# A nanobody against a TrkA family potassium uptake protein

The target is a TrkA family potassium uptake protein from the Terrabacteria group, possibly a single domain of it.

Target sequence: MSQSLYILVVGCGRLGAALANRLSQLGHSVVVVDINEAAFRALSSDFGGFQQVGDAAELSVLRQADIHRADALLAVTGEDTLNLMVAQVARMVFQVSYRYRLADSLWIFVAR

Starting nanobody: EVQLVESGGGLVQAGGSLRLSCVASGIDIEDSRMAWYRQPPGNERDWVATIYGEKINYADSVKGRFTVSRDNAKNTLYLQMNSLEPEDTATYYCWDLWYRIWGQGTLVTVSS

Structure prediction before any mutation:
């Protein structure tokens, strides 16, 4: 089996769902977090990952998503302030070492 | 040491039923994010179902026919497969997200 990564997607809007669906199709383990359970309707019926309802601003929500074991984190909530907060928590509290910015509202962190 | 051991596979006629077991050691399945996958002969591994806590999700191709359950006292995950079809022929694997481990698999063959 090719290398399977654990990827945490924070935000399940249009972009988050598209990323989660594609990453799952590529064989990665995906956990998607959104405060609004209805947002998960955007996930494909063949999405093989896990859904978690919760406020990503809360440390307990990120801990329940096993952020410390994530190979990558995508902060894609559509709210720049929340994305930045999640990015800081990932870096400072859970020692996720790398980040990549693809766009103003998208942050990717890759753990080493 | 963490191990997952699948069993219960075999040959069954179309329309029949089988129950697969995944006995886990070294982890507590009650608190784990676990999944069933299957690999048809000559094809890539396909997602079947996920379980975490009380949340269980199924691929469309098995929804209504397959049921996931667990026995926490035996630390065992089950896949009850009903109304089996020849396309369900595959090696079935259980998977644990935390340790990213697979079992050795159990072969299910559905004859027409």
């Amino acid at each position: 089996m090719s290398q399977s990564l654990y990827i945490l997607v924070v935000g399940c809007g249009r972009l988050g769902a598209a990323l989660a669906n594609r990453l799952s199709q590529l064989g990665h383990s995906v956990v998607v977090v959104d405060i609004n359970e209805a947002a998960f309707r955007a996930l494909s019926s063949d999405f093989g990952g896990f859904q978690q309802v919760g406020d990503a601003a809360e440390l307990s929500v990120l801990r329940q998503a096993d952020i410390h074991r994530a190979d990558a984190l995508l902060a894609v909530t559509g709210e720049d302030t929340l994305n930045l907060m999640v990015a800081q928590v990932a870096r400072m509290v859970f020692q996720v070492s790398y980040r990549y910015r693809l766009a103003d509202s998208l942050w990717i962190f890759v753990a080493r | 040491e963490v191990q997952l051991v699948e069993s219960g596979g075999g040959l069954v006629q179309a329309g029949g039923s089988l129950r697969l077991s995944c006995v886990a050691s070294g982890i507590d399945i009650e608190d784990s994010r676990m999944a069933w996958y299957r690999q048809p002969p000559g094809n890539e591994r396909d997602w079947v179902a996920t379980i975490y806590g009380e949340k269980i999700n199924y691929a469309d191709s098995v929804k209504g026919r397959f049921t996931v359950s667990r026995d926490n006292a035996k630390n065992t995950l089950y896949l009850q497969m009903n109304s089996l079809e020849p396309e369900d022929t595959a090696t079935y694997y259980c998977w644990d997200l935390w340790y990213r481990i697979w079992g050795q698999g159990t072969l299910v063959t559905v004859s027409s």

Residues are numbered sequentially along each chain, not by an antibody convention. Every structure and every effect on binding described here comes from computation rather than experiment.

The starting nanobody gathers around the target's F50, a strand residue touched by R33 of CDR1, T50 and Y52 of CDR2, and L97 of CDR3. R33 also makes polar contacts nearby. On one flank, framework W47 lies against the target's D46–G48 loop, and D60 hydrogen-bonds to target S45. On the other, CDR3 sets W98 against target D66, H68 and R69, and pairs R100 with target D71. Each trial modifies the incumbent, the best design so far, and is judged against it.

## CDR2 and the CDR3 contacts

In trial 1, binding after E54T is predicted to be about the same. Neither glutamate nor threonine at this CDR2 position keeps a steady contact, so the lost charge probably has little to act on. Binder L97 newly touches target S29, but the starting design remains the incumbent.

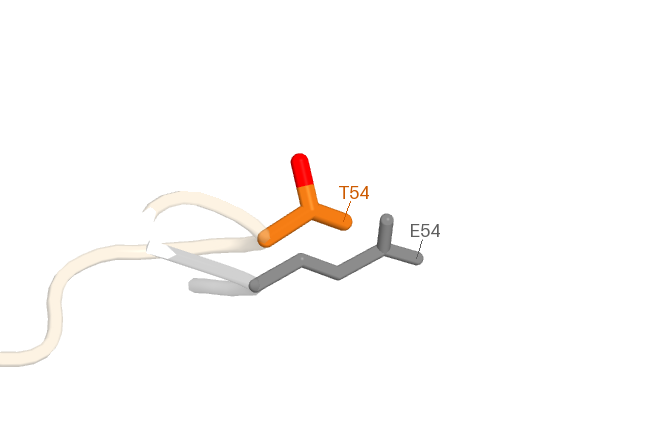
E54T, with no target residue near enough to draw; close-ups show old side chains in gray, new ones in orange and target residues in blue. Throughout, dashed lines are the polar contacts of just the one model drawn; some don't hold up in repeat predictions, and the text doesn't count them.

Upon A59L and R100I in trial 2, the complex is predicted to form less readily. A59 of CDR2 only grazes target S45 and D46, whereas R100 bonds to D71 and the backbone of R69. Isoleucine can make neither side-chain bond, and leucine adds bulk. The variant has no reliable placement, and either substitution could be responsible.

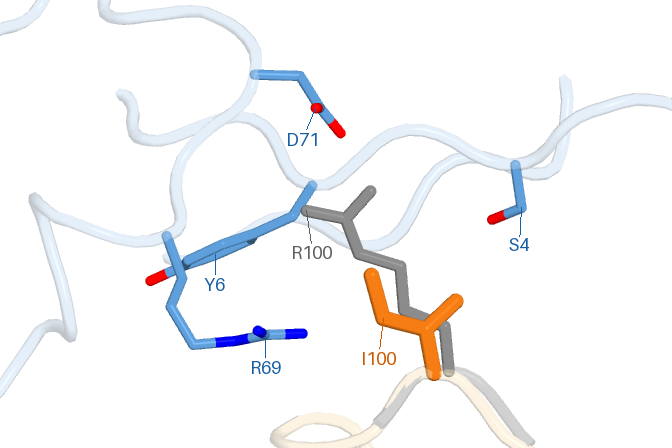
R100I beside target S4, Y6, R69 and D71, with the variant laid onto the earlier pose.

Relative to the incumbent, I51P with A59V in trial 3 makes the predicted interaction weaker. Both CDR2 residues start at the fringe, I51 brushing target F50, and no dependable pose emerges afterward. Proline removes a backbone hydrogen-bond donor and may distort CDR2, but its effect cannot be separated from valine's.

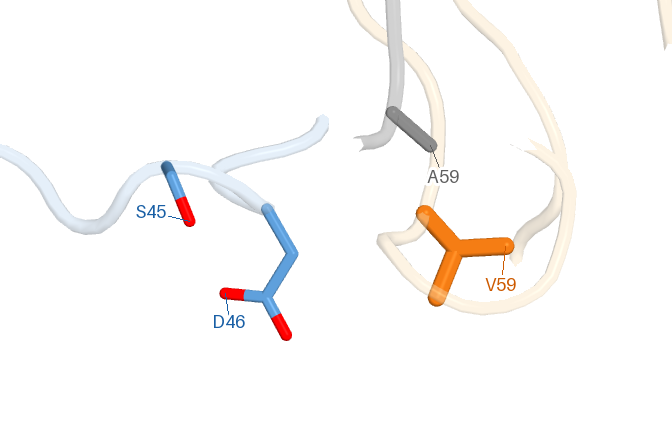
A59V near target S45 and D46.

Trial 4 examines L97A in CDR3. Predicted binding is essentially unaffected. Alanine gives up leucine's contact with target Y6, keeps F50 and hydrogen-bonds to S29 through its backbone. Meanwhile binder W95 reaches F50, and R100 engages target S4. These gains may offset the lost packing, and the incumbent stands.

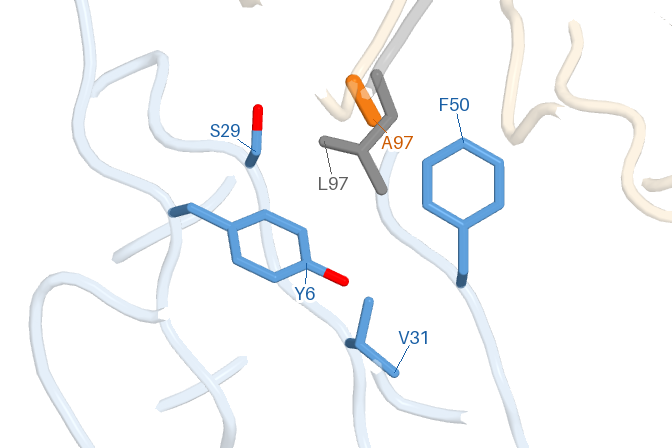
L97A among target Y6, S29, V31 and F50.

## Around the target's F50

In trial 5, binding after R33M is predicted to be weaker. This arginine lies against target F50, hydrogen-bonds to Q52 and the backbone of Q64, and forms a salt bridge with D66. Methionine offers a long nonpolar chain without the charged end. The variant finds no settled pose, suggesting that packing alone is insufficient.

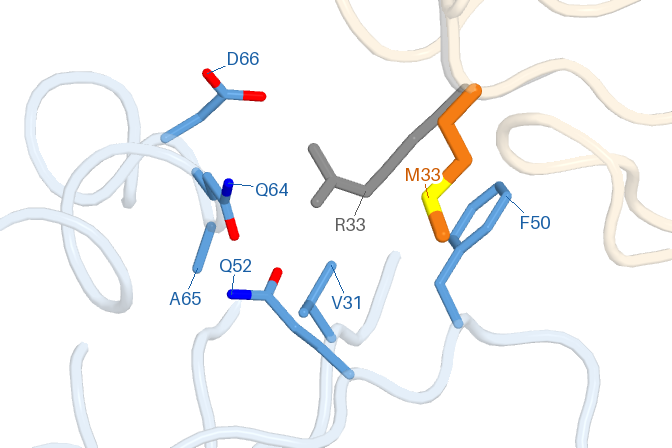
R33M, laid onto the earlier pose, with target V31, F50, Q52, Q64, A65 and D66.

Upon R33K and Y99E in trial 6, the complex is expected to form less readily. Lysine keeps the charge but lacks arginine's broad, flat array of hydrogen-bond donors. Y99, in CDR3, has no steady contact to lose, though glutamate adds a negative charge there. Placement is uncertain, and the cost cannot be assigned to either change.

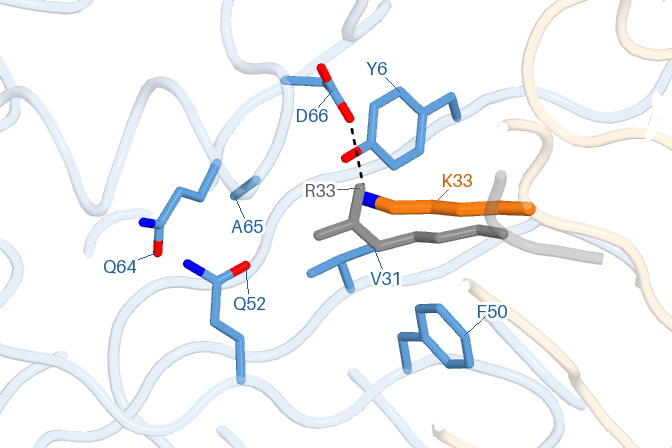
R33K with target Y6, V31, F50, Q52, Q64, A65 and D66.

Relative to the incumbent, Y52F in trial 7 makes the modelled interaction weaker. Tyrosine packs against target F50, and phenylalanine retains the ring, yet the pose becomes unreliable. That packing does not explain the loss; the missing hydroxyl may suit the polar surroundings near target Q64 and D66.

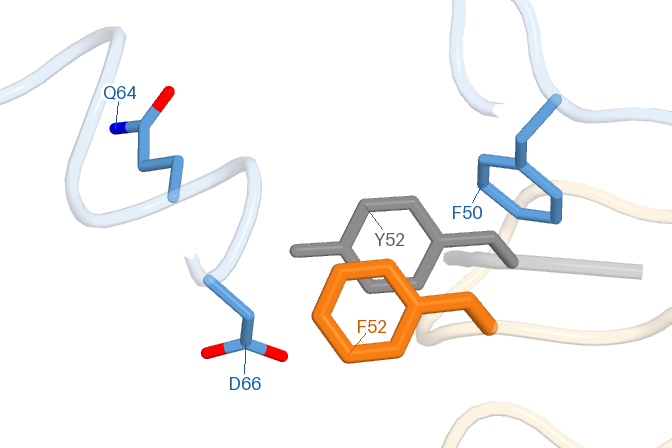
Y52F near target F50, Q64 and D66.

## CDR3 and CDR1

Trial 8 examines Y99H with R100S. Predicted binding is diminished. Serine is uncharged and probably too short to replace arginine's bonds to target D71 and R69, while histidine replaces a residue without a steady partner. No trustworthy pose results. The lost arginine is a plausible cause, though this pairing does not isolate it.

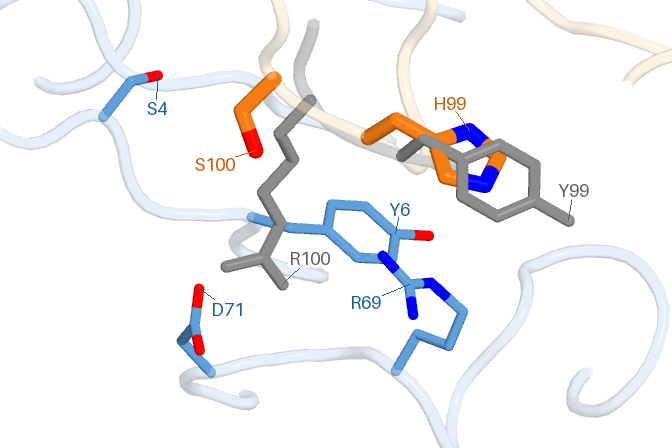
R100S and Y99H, laid onto the earlier pose, with target S4, Y6, R69 and D71.

In trial 9, binding after D31N and S32A is predicted to be stronger, and this variant becomes the incumbent. Neither CDR1 position holds a steady contact before or after. Binder Y52, however, trades its packing on F50 for a hydrogen bond to target Q64. The benefit is presumably indirect, perhaps through loop shape beside R33 or the removal of a negative charge, and belongs to the pair.

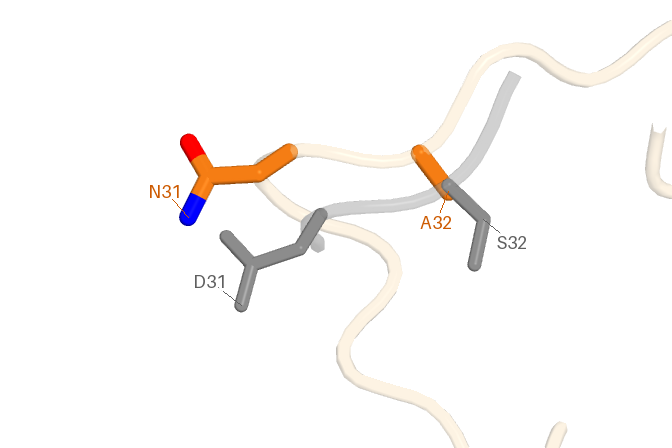
D31N and S32A, with no target residue close enough to draw.

Upon W98F in trial 10, the complex is predicted to form more readily, so F98 is carried forward too. Both residues rest against target D66 and R69 and hydrogen-bond to R69 through the backbone. The unchanged contacts do not account for the gain, although a smaller, wholly nonpolar ring may fit more comfortably.

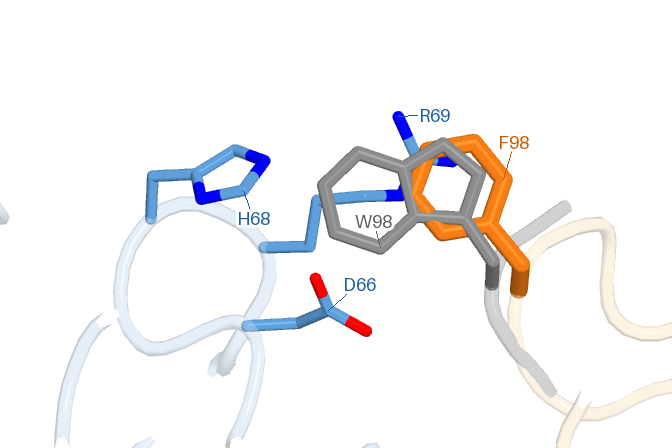
W98F against target D66, H68 and R69.

Relative to the new incumbent, R100Y in trial 11 makes the predicted interaction much weaker. Tyrosine cannot form the salt bridge with target D71, and its rigid ring poorly mimics the flexible chain that reaches the R69 backbone. The model no longer places the nanobody with confidence. As a lone substitution, this points directly to arginine's importance.

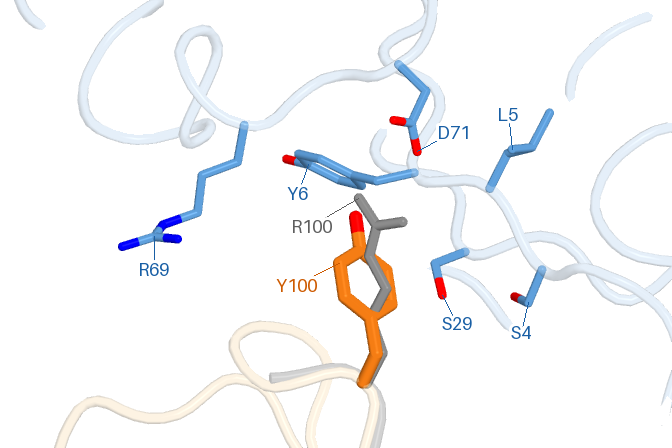
R100Y with target S4, L5, Y6, S29, R69 and D71.

## The target's strands and adjoining loops

Trial 12 examines L97Y. Predicted binding is greatly diminished. Leucine sits against target Y6, S29 and F50; tyrosine leaves Y6, touches G49 and hydrogen-bonds to the G48 backbone. Binder R100 also shifts, exchanging its bond to R69 for contacts with S4 and L5. Since alanine is tolerated, the likely problem is a ring too large for the site, despite its new contacts.

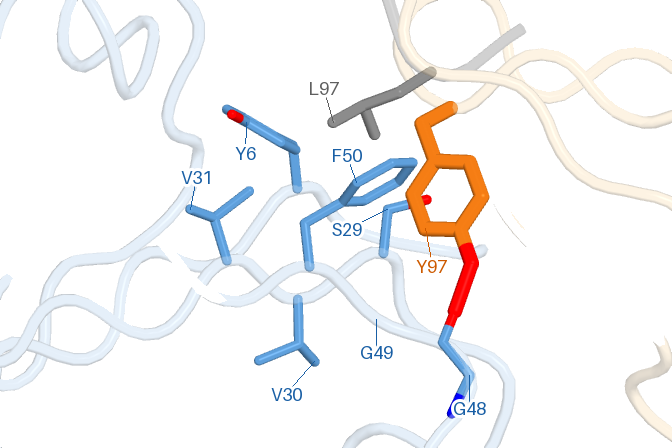
L97Y among target Y6, S29, V30, V31, G48, G49 and F50.

In trial 13, binding after A59N is predicted to be weaker. Alanine skims target S45, and asparagine instead skims D46, contacts too faint to explain the result. Leucine and valine also appear in poorer variants, albeit with other substitutions, so this position may simply favor a small residue.

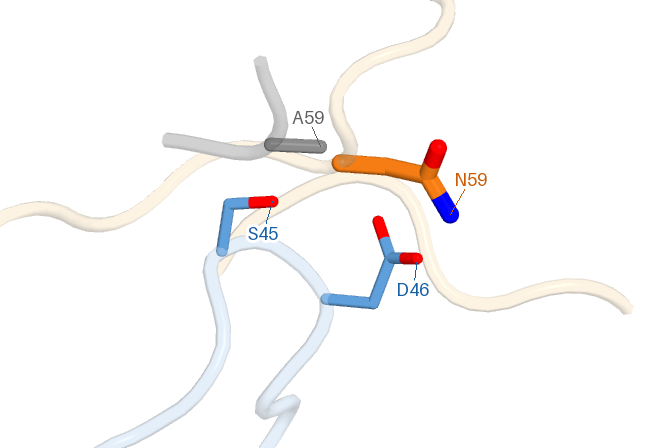
A59N beside target S45 and D46.

Upon Y99G in trial 14, the complex is predicted to form far more readily, and the variant takes over as incumbent. Tyrosine has no steady contact, and glycine only brushes target S4. The gains lie nearby: binder W95 packs against S4 and hydrogen-bonds to S29, and the L97 backbone also bonds to S29, while R100 releases the R69 backbone. Glycine's small size and backbone freedom probably let CDR3 settle against the strand carrying S29.

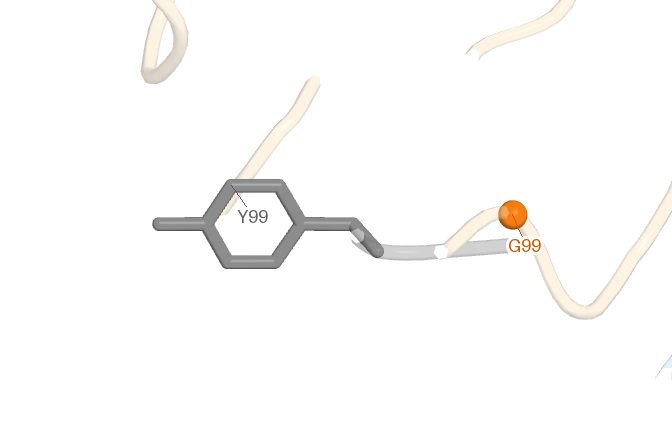
Y99G, with the old binder laid onto the new pose and no target residue near enough to draw.

## The aromatic contacts and their neighbors

Relative to the incumbent, F98H in trial 15 makes the computed interaction much weaker. Phenylalanine now touches target Y6 as well as D66 and R69. Histidine adds a hydrogen bond to D66 but loses Y6. Binder R100 regains the R69 backbone, while the W95 and L97 hydrogen bonds to S29 disappear. The polar ring apparently draws CDR3 out of its favorable arrangement.

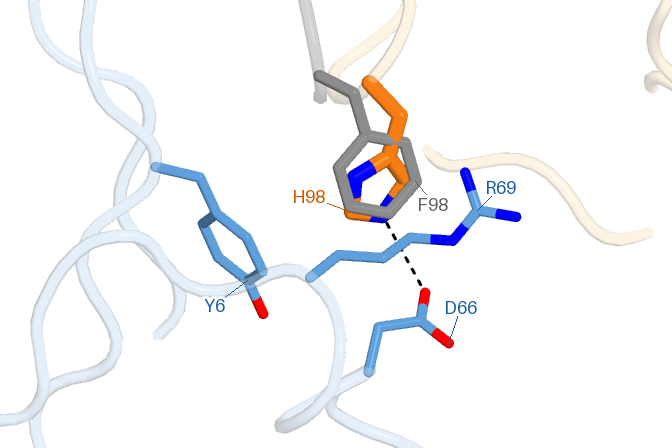
F98H with target Y6, D66 and R69.

Trial 16 examines Y52H. Predicted binding is largely unaffected, and tyrosine stays. In this incumbent Y52 is back against target F50, and histidine packs there too. Set beside the phenylalanine result in the starting design, this suggests that the position favors a ring bearing a polar group.

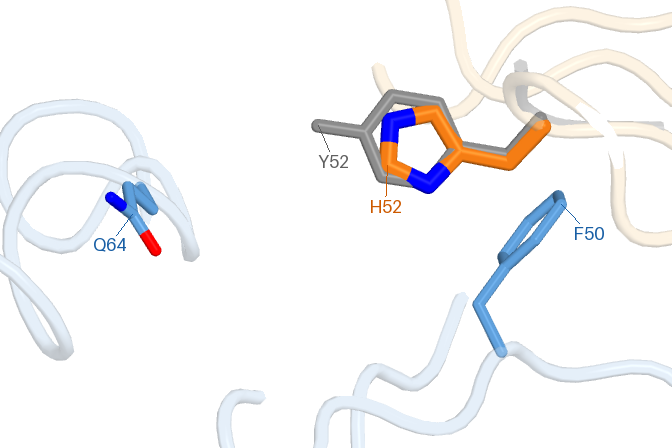
Y52H near target F50 and Q64.

In trial 17, binding after L97M and F98W is predicted to be much weaker. Methionine keeps leucine's packing on target Y6, V31 and F50 but loses the backbone bond to S29, and tryptophan loses Y6. The hydrogen bond from binder W95 to S29 also goes, as does the backbone pairing of R100 with target S4. Tryptophan fares worse than phenylalanine in trial 10, but methionine's share here is unknown.

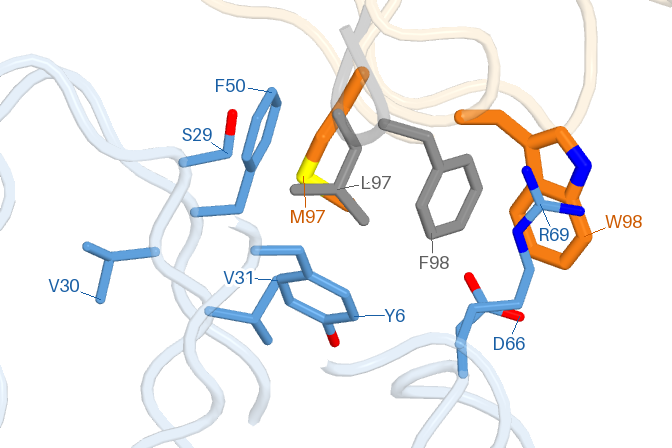
L97M and F98W with target Y6, S29, V30, V31, F50, D66 and R69.

Upon E54T in trial 18, now made in the current incumbent, the complex is predicted to form about as readily. Again neither side chain has a lasting partner on the target, which probably explains the indifference. Glutamate is retained.

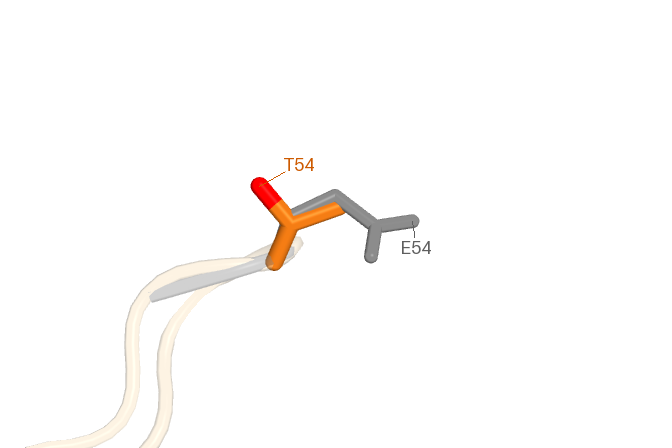
E54T, with no target residue within drawing range.

## The assembled interface

The best design is that of trial 14, carrying D31N, S32A, W98F and Y99G. It has a confidently modelled interface and is predicted to bind far better than the start.

Final nanobody: EVQLVESGGGLVQAGGSLRLSCVASGIDIENARMAWYRQPPGNERDWVATIYGEKINYADSVKGRFTVSRDNAKNTLYLQMNSLEPEDTATYYCWDLFGRIWGQGTLVTVSS

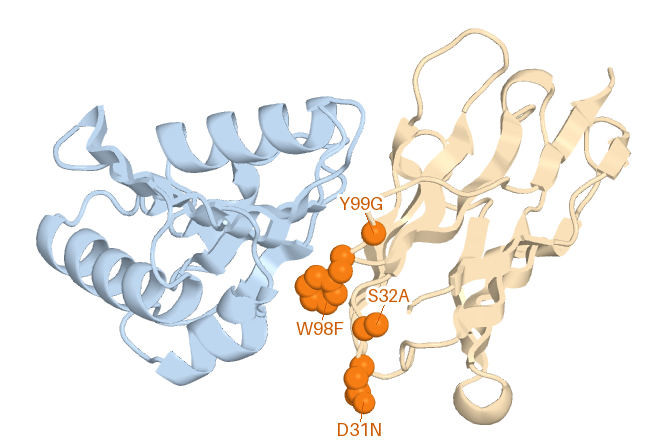
The final complex, with the target pale blue, the binder pale orange and side chains that differ from the start as orange spheres.

The predictions favor arginine at binder positions 33 and 100. R33 combines packing on target V31 and F50 with bonds to Q52, Q64 and D66, while R100 pairs with D71 and bonds to the S4 backbone. Target F50 is further covered by T50, a ring with a polar group at 52, and leucine at 97, where alanine is tolerated in the starting design. Framework Y37, W47 and D60 hold the target's S45–G48 loop, though none is tested by substitution.

Within CDR3, the predictions favor phenylalanine at 98, against target Y6, D66 and R69, and glycine at 99, which appears to help W95 and L97 bond to S29. In CDR1 they favor N31 and A32 together. They argue against replacing either arginine, enlarging A59, or placing phenylalanine at 52, tyrosine at 97, or histidine or tryptophan at 98. On this surface, a new hydrogen bond seems worth little if it unseats the rest of CDR3.